Side-chain edits to a minibinder against a PqqD family protein

The target is a PqqD family protein from Bacillaceae.

Target sequence: MKQYIKISDYETVQLDDDWIIMNTDNFTVTKLNNLGGLCWTLLDQPQTLQSLCQSLKNVYDIQNESLPKDIEAFLSELIEYGLVQHAV

Starting binder sequence: SEEEEDAIYDQIELEDLEEEVEEVEELEDGEELKKALWKYFNVALRVHYAFMRLIKKGGDKKRIKRLYRLLKKIFKIFEILLRKQRALQ

Predicted starting complex, target first:
Amino acid sequence: MKQYIKISDYETVQLDDDWIIMNTDNFTVTKLNNLGGLCWTLLDQPQTLQSLCQSLKNVYDIQNESLPKDIEAFLSELIEYGLVQHAV
Amino acid sequence: SEEEEDAIYDQIELEDLEEEVEEVEELEDGEELKKALWKYFNVALRVHYAFMRLIKKGGDKKRIKRLYRLLKKIFKIFEILLRKQRALQ
């Protein structure tokens, strides 16, 4: 089962529904909403796609069947941006 | 001190940030963009900590509201910078 974890505990700034994460190794900035911010927080520890989706459903009462696909695409973007990696 | 650091942000005029918005809109150089991202992220981080400390203490509502407006403006600067970051990739 594939696991994900944040590469580093980069600093964040949050206001309302906006999360800003600075990758201090490549000096890029990524903007997330609160759902993405929760994912980022949970990735302090190794997470599977399934465990992330379950945690999001517990907090946001999400009934969307496409949630796993959406979260997988989101994680792929964060991997591309150097924020998340696969755990071994 | 925390009070001196927090009070510094009370002095920032929102109109001064309008000039910053205009300057950021004109940025075209990748290295200047990285410097701006670093600069405004550090400012946002410091204002954010001051904002959170003031809320936690139950501090002055006028100062809390001013810090909120300052953060909102900095976030708008970030929206511009993020557009430019994407354009250079």
């Amino acid at each position: 089962m594939k696991q994900y974890i944040k590469i580093s505990d980069y600093e964040t700034v949050q206001l309302d529904d906006d999360w800003i994460i600075m990758n201090t190794d490549n000096f890029t900035v990524t903007k997330l909403n609160n759902l993405g911010g929760l994912c980022w927080t949970l990735l302090d520890q190794p997470q599977t796609l399934q465990s992330l989706c379950q945690s999001l459903k517990n907090v946001y009462d999400i009934q969307n069947e496409s949630l796993p696909k959406d979260i997988e695409a989101f994680l792929s973007e964060l991997i591309e941006y150097g924020l998340v990696q696969h755990a071994v | 001190s925390e009070e001196e650091e927090d009070a510094i942000y009370d002095q920032i005029e929102l109109e001064d940030l309008e000039e910053e918005v205009e300057e950021v809109e004109e940025l075209e150089d990748g290295e200047e963009l990285k410097k701006a991202l670093w600069k405004y992220f550090n400012v946002a981080l410091r204002v954010h900590y001051a904002f959170m400390r003031l809320i936690k203490k139950g501090g002055d509502k006028k100062r809390i509201k001013r810090l909120y407006r300052l953060l909102k403006k900095i976030f708008k600067i970030f929206e511009i910078l993020l557009r430019k970051q994407r354009a250079l990739q």

All structures and outcomes here are computed predictions, plausible but untested by experiment.

The first design puts arginine in place of Tyr49 on the binder's helix 3 and tryptophan in place of Glu79 on helix 4. It is predicted to boost binding. Tyr49's hydrogen bond to target Glu11 goes, as does Glu79's salt bridge to target Lys31. In exchange, Trp79 lies against target Asp18, Ile20 and Lys31, and Asp18 no longer faces a like charge there. The packing or the relief of repulsion may help, though neither edit is tested alone. This becomes the running best.

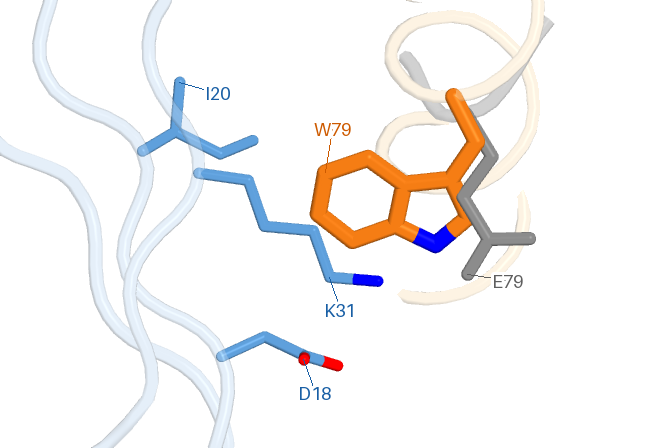
Tryptophan (orange) in place of Glu79 (gray), with target Asp18, Ile20 and Lys31 in blue. In every panel, a dashed line is a polar contact in that particular model; the discussion ignores those that don't recur across predictions.

Next come phenylalanine in place of Leu37 on helix 3 and tyrosine in place of Phe75 on helix 4, for a large predicted loss. In the running best, Leu37 rests on target Val29, and Phe75 on target Val13, Leu15, Asp18 and Ile20. The variant cannot be placed reliably, so its contacts are unknown. Extra bulk or a hydroxyl may fit poorly on this mostly greasy surface.

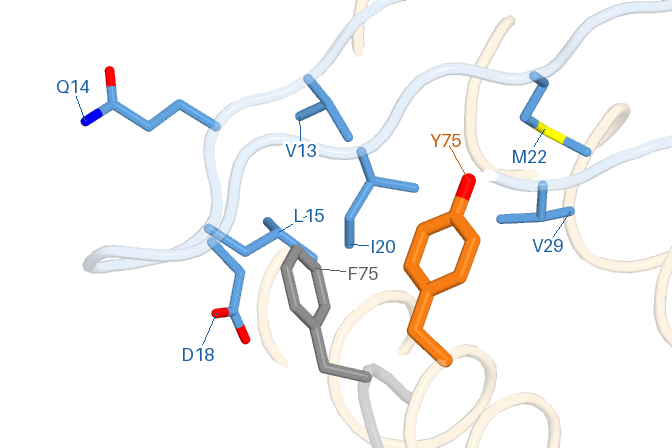
Tyrosine in place of Phe75, with target Val13, Leu15, Asp18 and Ile20.

Arginine in place of Phe51 on helix 3, with glutamate in place of Trp79 and isoleucine in place of Leu82 on helix 4, gives a predicted gain. Arg51 only grazes target Leu15, which Phe51 leaned on. Glu79 recovers its salt bridge to target Lys31, and Ile82 sits against target Val29, which leucine hardly reached. Binder Arg49 also pairs with target Glu11. Better charge pairing and the fit at Val29 plausibly outweigh the lost aromatic packing. All three edits carry forward.

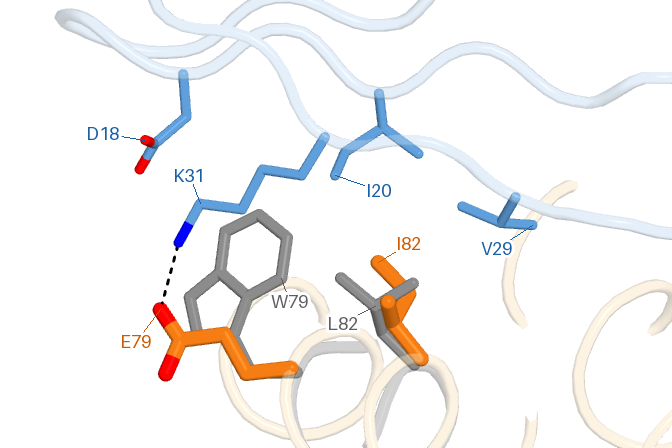
Glutamate in place of Trp79 and isoleucine in place of Leu82, with target Asp18, Ile20, Val29 and Lys31.

On helix 4, tyrosine in place of Glu79 and tryptophan in place of Ile82 are predicted to diminish binding sharply. No trustworthy arrangement of the complex emerges. Tyrosine cannot keep the salt bridge to target Lys31, and tryptophan may be too big for isoleucine's spot on target Val29.

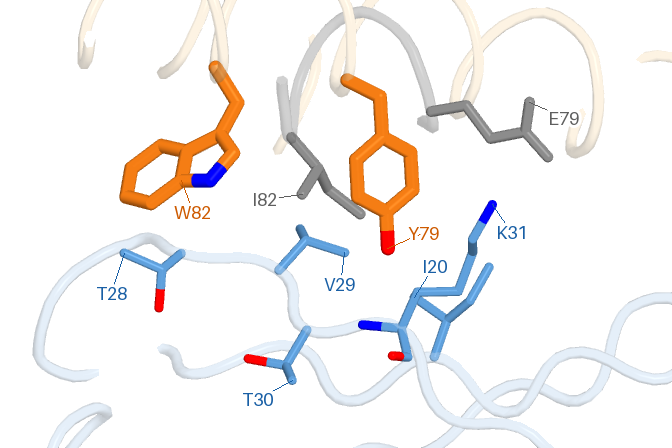
Tyrosine in place of Glu79 and tryptophan in place of Ile82, with target Ile20, Val29 and Lys31.

With valine in place of Leu71 and tyrosine in place of Phe78, both on helix 4, the result is a predicted loss. Val71 still meets target Leu15, but Tyr78 keeps only target Val29, where phenylalanine also reached Ile20. The binder shifts, and its Lys34, Leu37 and Trp38 let go of target Phe27, Val29 and Met22, respectively. Accommodating the new hydroxyl may be what moves it.

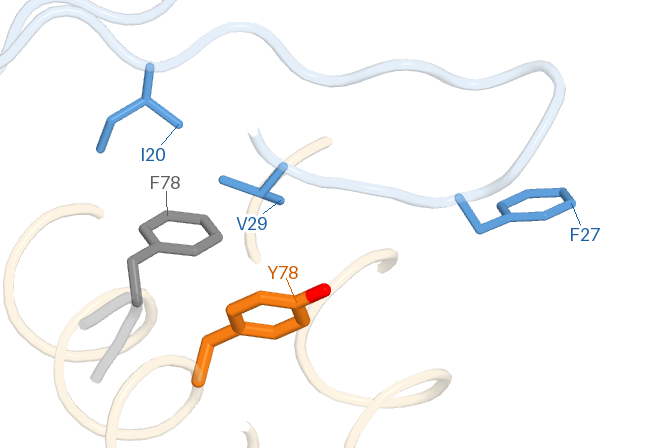
Tyrosine in place of Phe78, with target Ile20, Phe27 and Val29.

Methionine in place of Leu71 and valine in place of Ile82, on the same helix, are predicted to diminish binding. The two positions keep their respective target partners, Leu15 and Val29, so the contacts do not explain the drop.

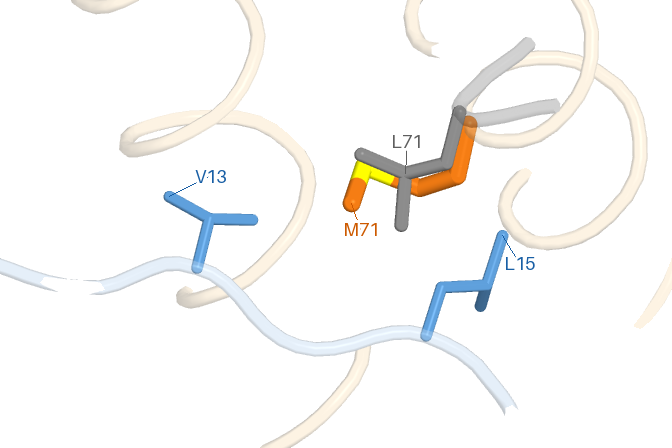
Methionine in place of Leu71, with target Val13 and Leu15.

Another design has asparagine in place of His48 on helix 3 and isoleucine in place of Phe78 on helix 4, and is predicted to boost binding. Asn48 touches target Val13 as histidine did, while Ile78 only brushes target Ile20 and Val29, where the ring made firm contact. Binder Phe41, however, now extends to target Ile21 and Val29. Smaller side chains may let Phe41 settle more fully, even though binder Glu79 ends up near the negative charge of target Asp18. Both edits join the running best.

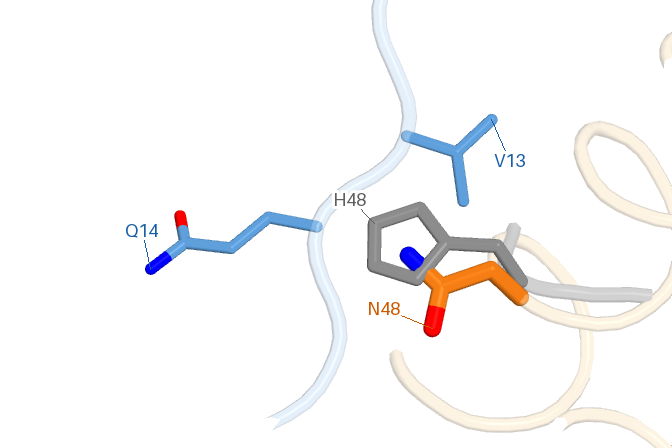
Asparagine in place of His48, with target Val13 and Gln14.

Glutamine in place of Ala44 on helix 3 and leucine in place of Arg86 on helix 4 bring a large predicted loss. Arg86 lay against target Tyr81 and hydrogen-bonded to it, whereas leucine finds no lasting partner. Gln44 presses on target Val13, which alanine only skimmed, while binder Phe75 loses that residue and binder Phe41 loses target Val29. Crowding and the missing hydrogen bond could both contribute.

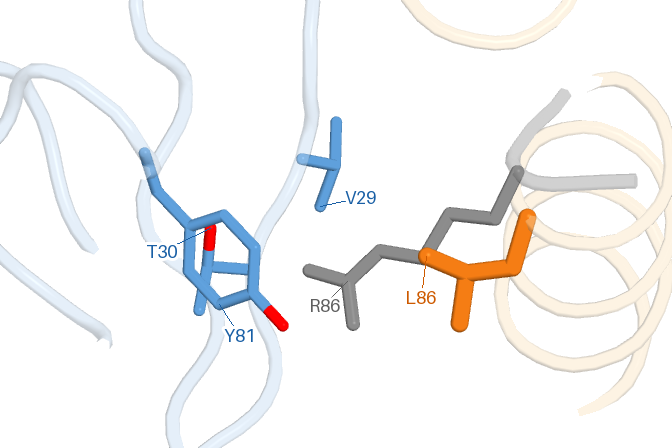
Leucine in place of Arg86, with target Val29, Thr30 and Tyr81.

Now take methionine in place of Phe41 and leucine in place of Ala44 on helix 3, plus glutamate in place of Arg86 on helix 4. Binding is predicted to diminish greatly. Phe41 spanned the target from Glu11 to Val13 and Ile20 to Met22, as well as Val29. In the shifted complex, Met41 reaches just Met22, Thr24 and Val29. Leu44 meets target Val13 and Met22, and Glu86 lacks arginine's hold on target Tyr81. A flexible chain probably covers these strands less well than a flat ring, but the three effects cannot be separated.

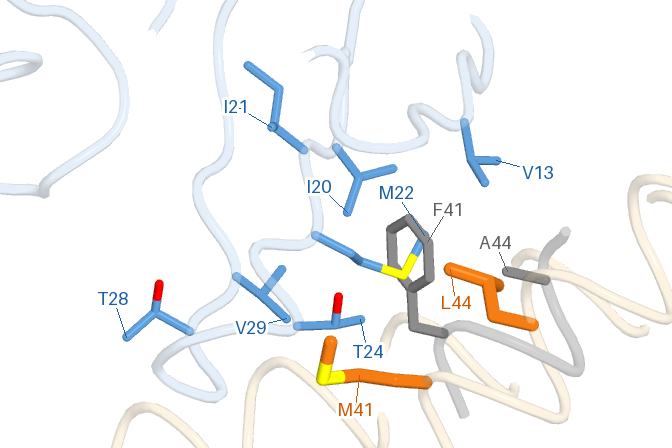
Methionine in place of Phe41 and leucine in place of Ala44, with target Val13, Ile20, Met22, Thr24 and Val29.

Tyrosine in place of Lys34 on helix 3 and tyrosine in place of Ile78 on helix 4 produce a heavy predicted loss. Tyr34 gives up lysine's contact with target Phe27. Tyr78 hydrogen-bonds to that residue's backbone and touches target Val29, but the binder slides, and its Leu37, Trp38 and Phe41 each lose a partner. Both designs with Tyr78 shift similarly, which suggests that this side chain disturbs the seating of helix 3.

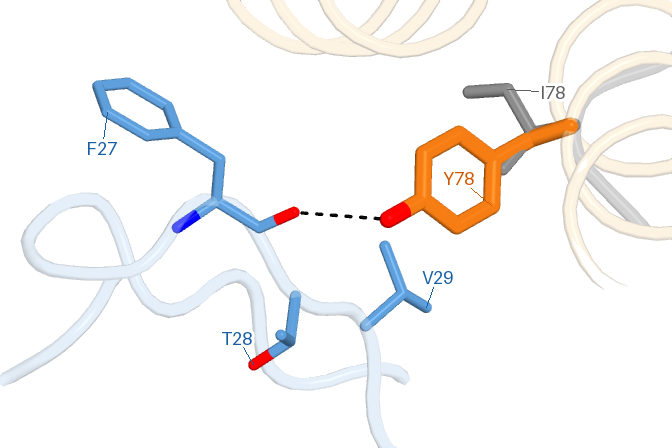
Tyrosine in place of Ile78, with target Phe27, Thr28 and Val29 and the old binder overlaid on the new pose.

Within helix 3, isoleucine in place of Phe41 and isoleucine in place of Ala44 are predicted to diminish binding severely. The binder docks differently. Of the ring's broad footprint, Ile41 retains only target Ile20, and Ile44 lands on target Val29. The original fit seems to depend on a large ring with a small neighbor one helical turn away.

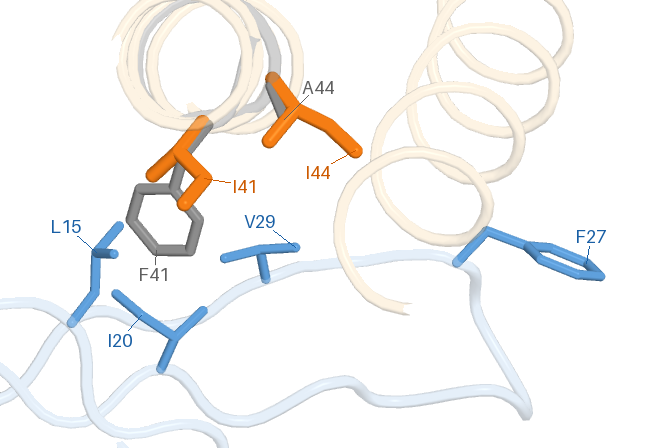
Isoleucine in place of both Phe41 and Ala44, with target Leu15, Ile20, Phe27 and Val29 and the old binder overlaid on the new pose.

For lysine in place of Arg51 on helix 3 and glutamine in place of Glu79 on helix 4, the predicted loss is large. The binder adopts another orientation, with Lys51 hydrogen-bonding to the target backbone at Asn26 and Phe27, and Gln79 just grazing target Met22 and Thr24. Glutamine has glutamate's shape without its charge, so losing the salt bridge to target Lys31 may matter. Trp79 lacked that bridge too, but offered broad packing instead.

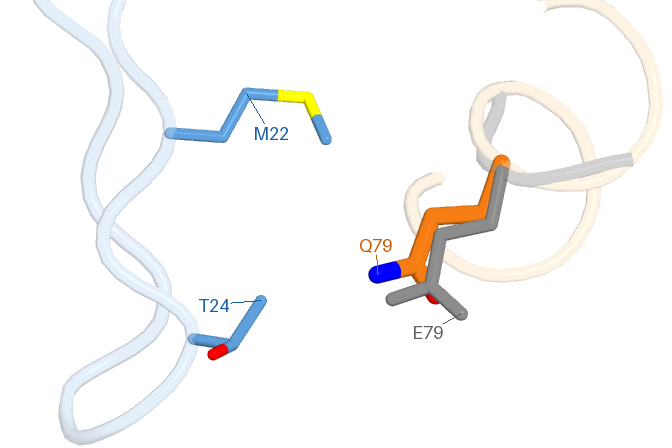
Glutamine in place of Glu79, with target Met22 and Thr24 and the old binder overlaid on the new pose.

The next design combines lysine in place of Glu26 on helix 2, leucine in place of Phe41 on helix 3 and arginine in place of Tyr68 on helix 4. It is predicted to diminish binding substantially, and its placement is too uncertain to read. Glu26 had no stable target partner, so the likelier causes are losing the Phe41 ring and losing Tyr68, which lay against target Leu15 and Asp16 and hydrogen-bonded to the latter.

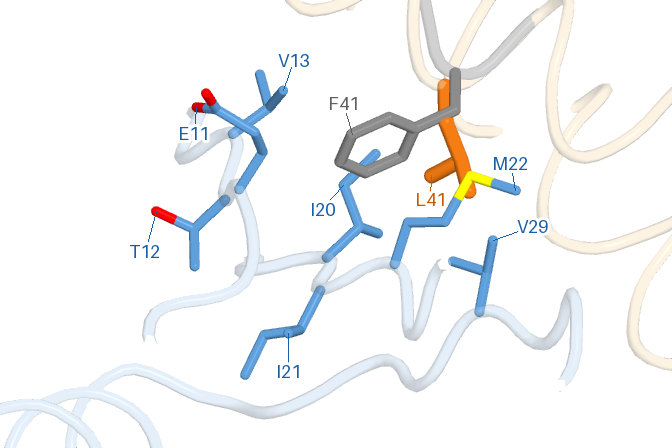
Leucine in place of Phe41, overlaid on the earlier design's pose, with target Glu11, Val13, Ile20, Met22 and Val29.

Leucine in place of Arg51 on helix 3, together with lysine in place of Tyr68 on helix 4, leads to a steep predicted loss. Leu51 makes no consistent contact. Lys68 keeps target Leu15 but, despite its positive charge, does not take over tyrosine's bond to target Asp16. Binder Arg49 also loses its salt bridge to target Glu11. These missing polar links may account for the result.

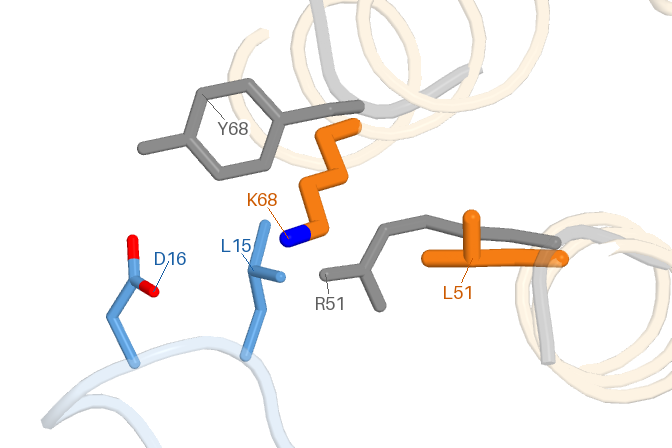
Lysine in place of Tyr68 and leucine in place of Arg51, with target Leu15 and Asp16.

Putting tryptophan in place of Arg51 on helix 3 and lysine in place of Arg86 on helix 4 is predicted to diminish binding. Trp51 makes fuller contact with target Leu15, and binder Asn48 gains a hydrogen bond to the backbone of target Gln14, but Lys86 does not engage target Tyr81. Arginine's flat guanidinium group may offer something there that charge alone cannot.

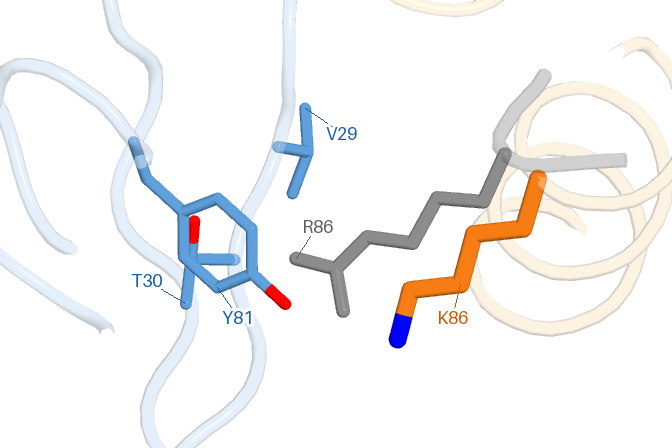
Lysine in place of Arg86, with target Val29, Thr30 and Tyr81.

Isoleucine in place of Lys39 on helix 3 and glutamate in place of Ile82 on helix 4 give a large predicted loss. Position 39 has no regular target contact with either residue. Glu82 swaps packing against target Val29 for a hydrogen bond to its backbone, and the binder moves, costing its Lys34, Leu37 and Trp38 contacts. A charge probably suits this hydrophobic spot poorly.

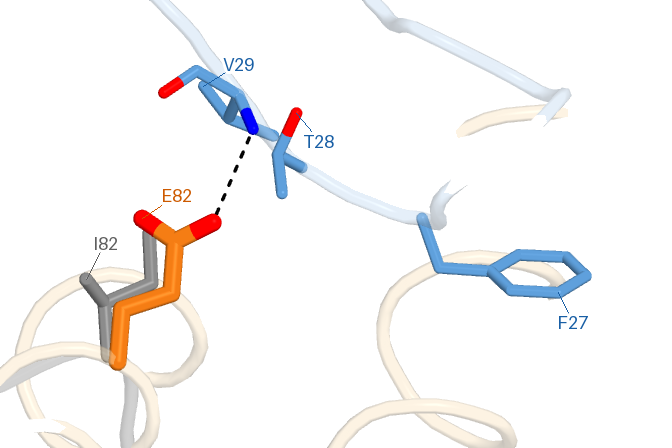
Glutamate in place of Ile82, with target Phe27, Thr28 and Val29 and the old binder overlaid on the new pose.

A design with lysine in place of Arg51 on helix 3 and tyrosine in place of Leu71 on helix 4 is predicted to diminish binding greatly. Lys51 loses arginine's faint touch on target Leu15. Tyr71 keeps Leu15 and adds target Gln14, including a backbone hydrogen bond. Helix 4 gains other contacts too, yet binder Phe41 loses target Ile21 and Val29, and binder Asn48 loses target Val13. The larger ring may lever helix 3 away.

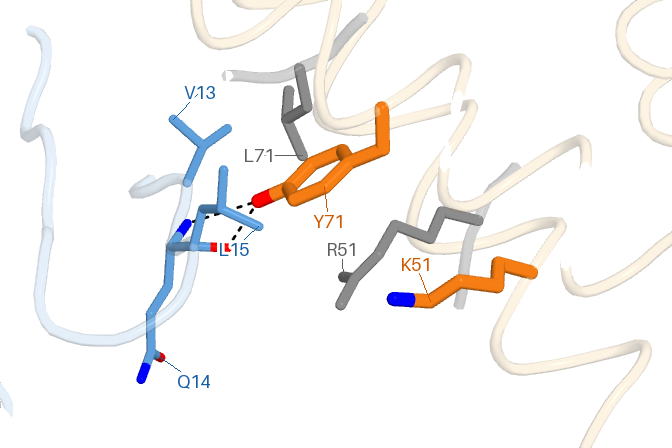
Tyrosine in place of Leu71 and lysine in place of Arg51, with target Val13, Gln14 and Leu15.

Glutamate in place of Asn48 on helix 3 and threonine in place of Ile82 on helix 4 leave predicted binding about the same. Glu48 still touches target Val13, while Thr82 scarcely reaches target Val29. Binder Ile78 closes on Val29 and binder Ala44 on Val13, perhaps offsetting losses that include the salt bridge from binder Lys72 to target Asp16. These edits are not kept.

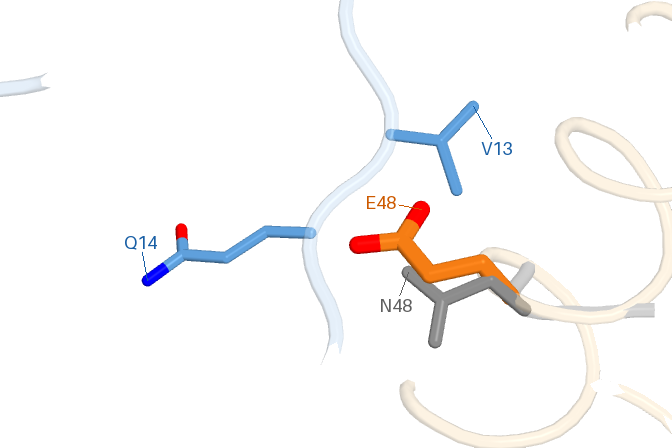
Glutamate in place of Asn48, with target Val13 and Gln14.

The best design overall is therefore the seventh, with a large predicted gain over the start. It carries asparagine in place of His48, arginine in place of Tyr49, arginine in place of Phe51, isoleucine in place of Phe78 and isoleucine in place of Leu82.

Its sequence: SEEEEDAIYDQIELEDLEEEVEEVEELEDGEELKKALWKYFNVALRVNRARMRLIKKGGDKKRIKRLYRLLKKIFKIIEILIRKQRALQ

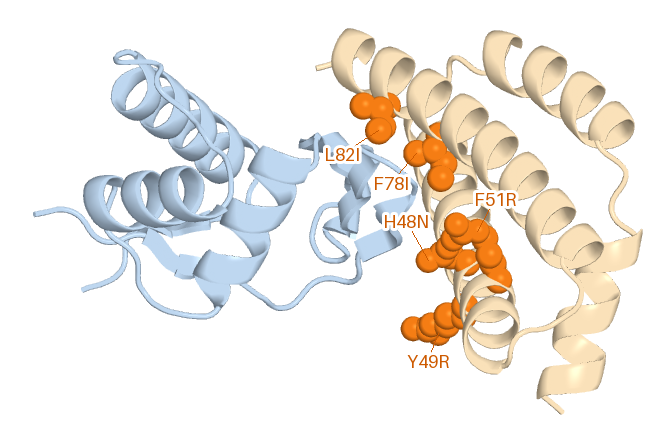
The whole final complex, with the target pale blue, the binder pale orange and side chains that differ from the start as orange spheres.

For this target, the predictions favor a binder that lays helices 3 and 4 across the hydrophobic strand residues Val13, Leu15, Ile20, Met22 and Val29. On the binder, that means phenylalanine at 41 and 75, a small residue at 44, and medium aliphatic side chains such as Leu37, Leu45, Leu71, Ile78 and Ile82, with Lys34 and Trp38 covering target Phe27. Around this core, the favored design pairs binder Arg49 with target Glu11, binder Tyr68 and Lys72 with target Asp16, binder Glu79 with target Lys31, and binder Arg86 with target Tyr81. Binder position 48 appears to accept different polar residues, and every design replacing Arg51 fares worse, though its slight contact does not show why.

The predictions disfavor replacing the binder's Phe41, enlarging Ala44, tyrosine at 71, 75 or 78, and tryptophan or glutamate at 82. Because the edits come in groups, these preferences are inferences, firmest where a pattern repeats. Across the series, keeping helix 3 well seated tends to count for more in predicted binding than adding a hydrogen bond to the target's backbone.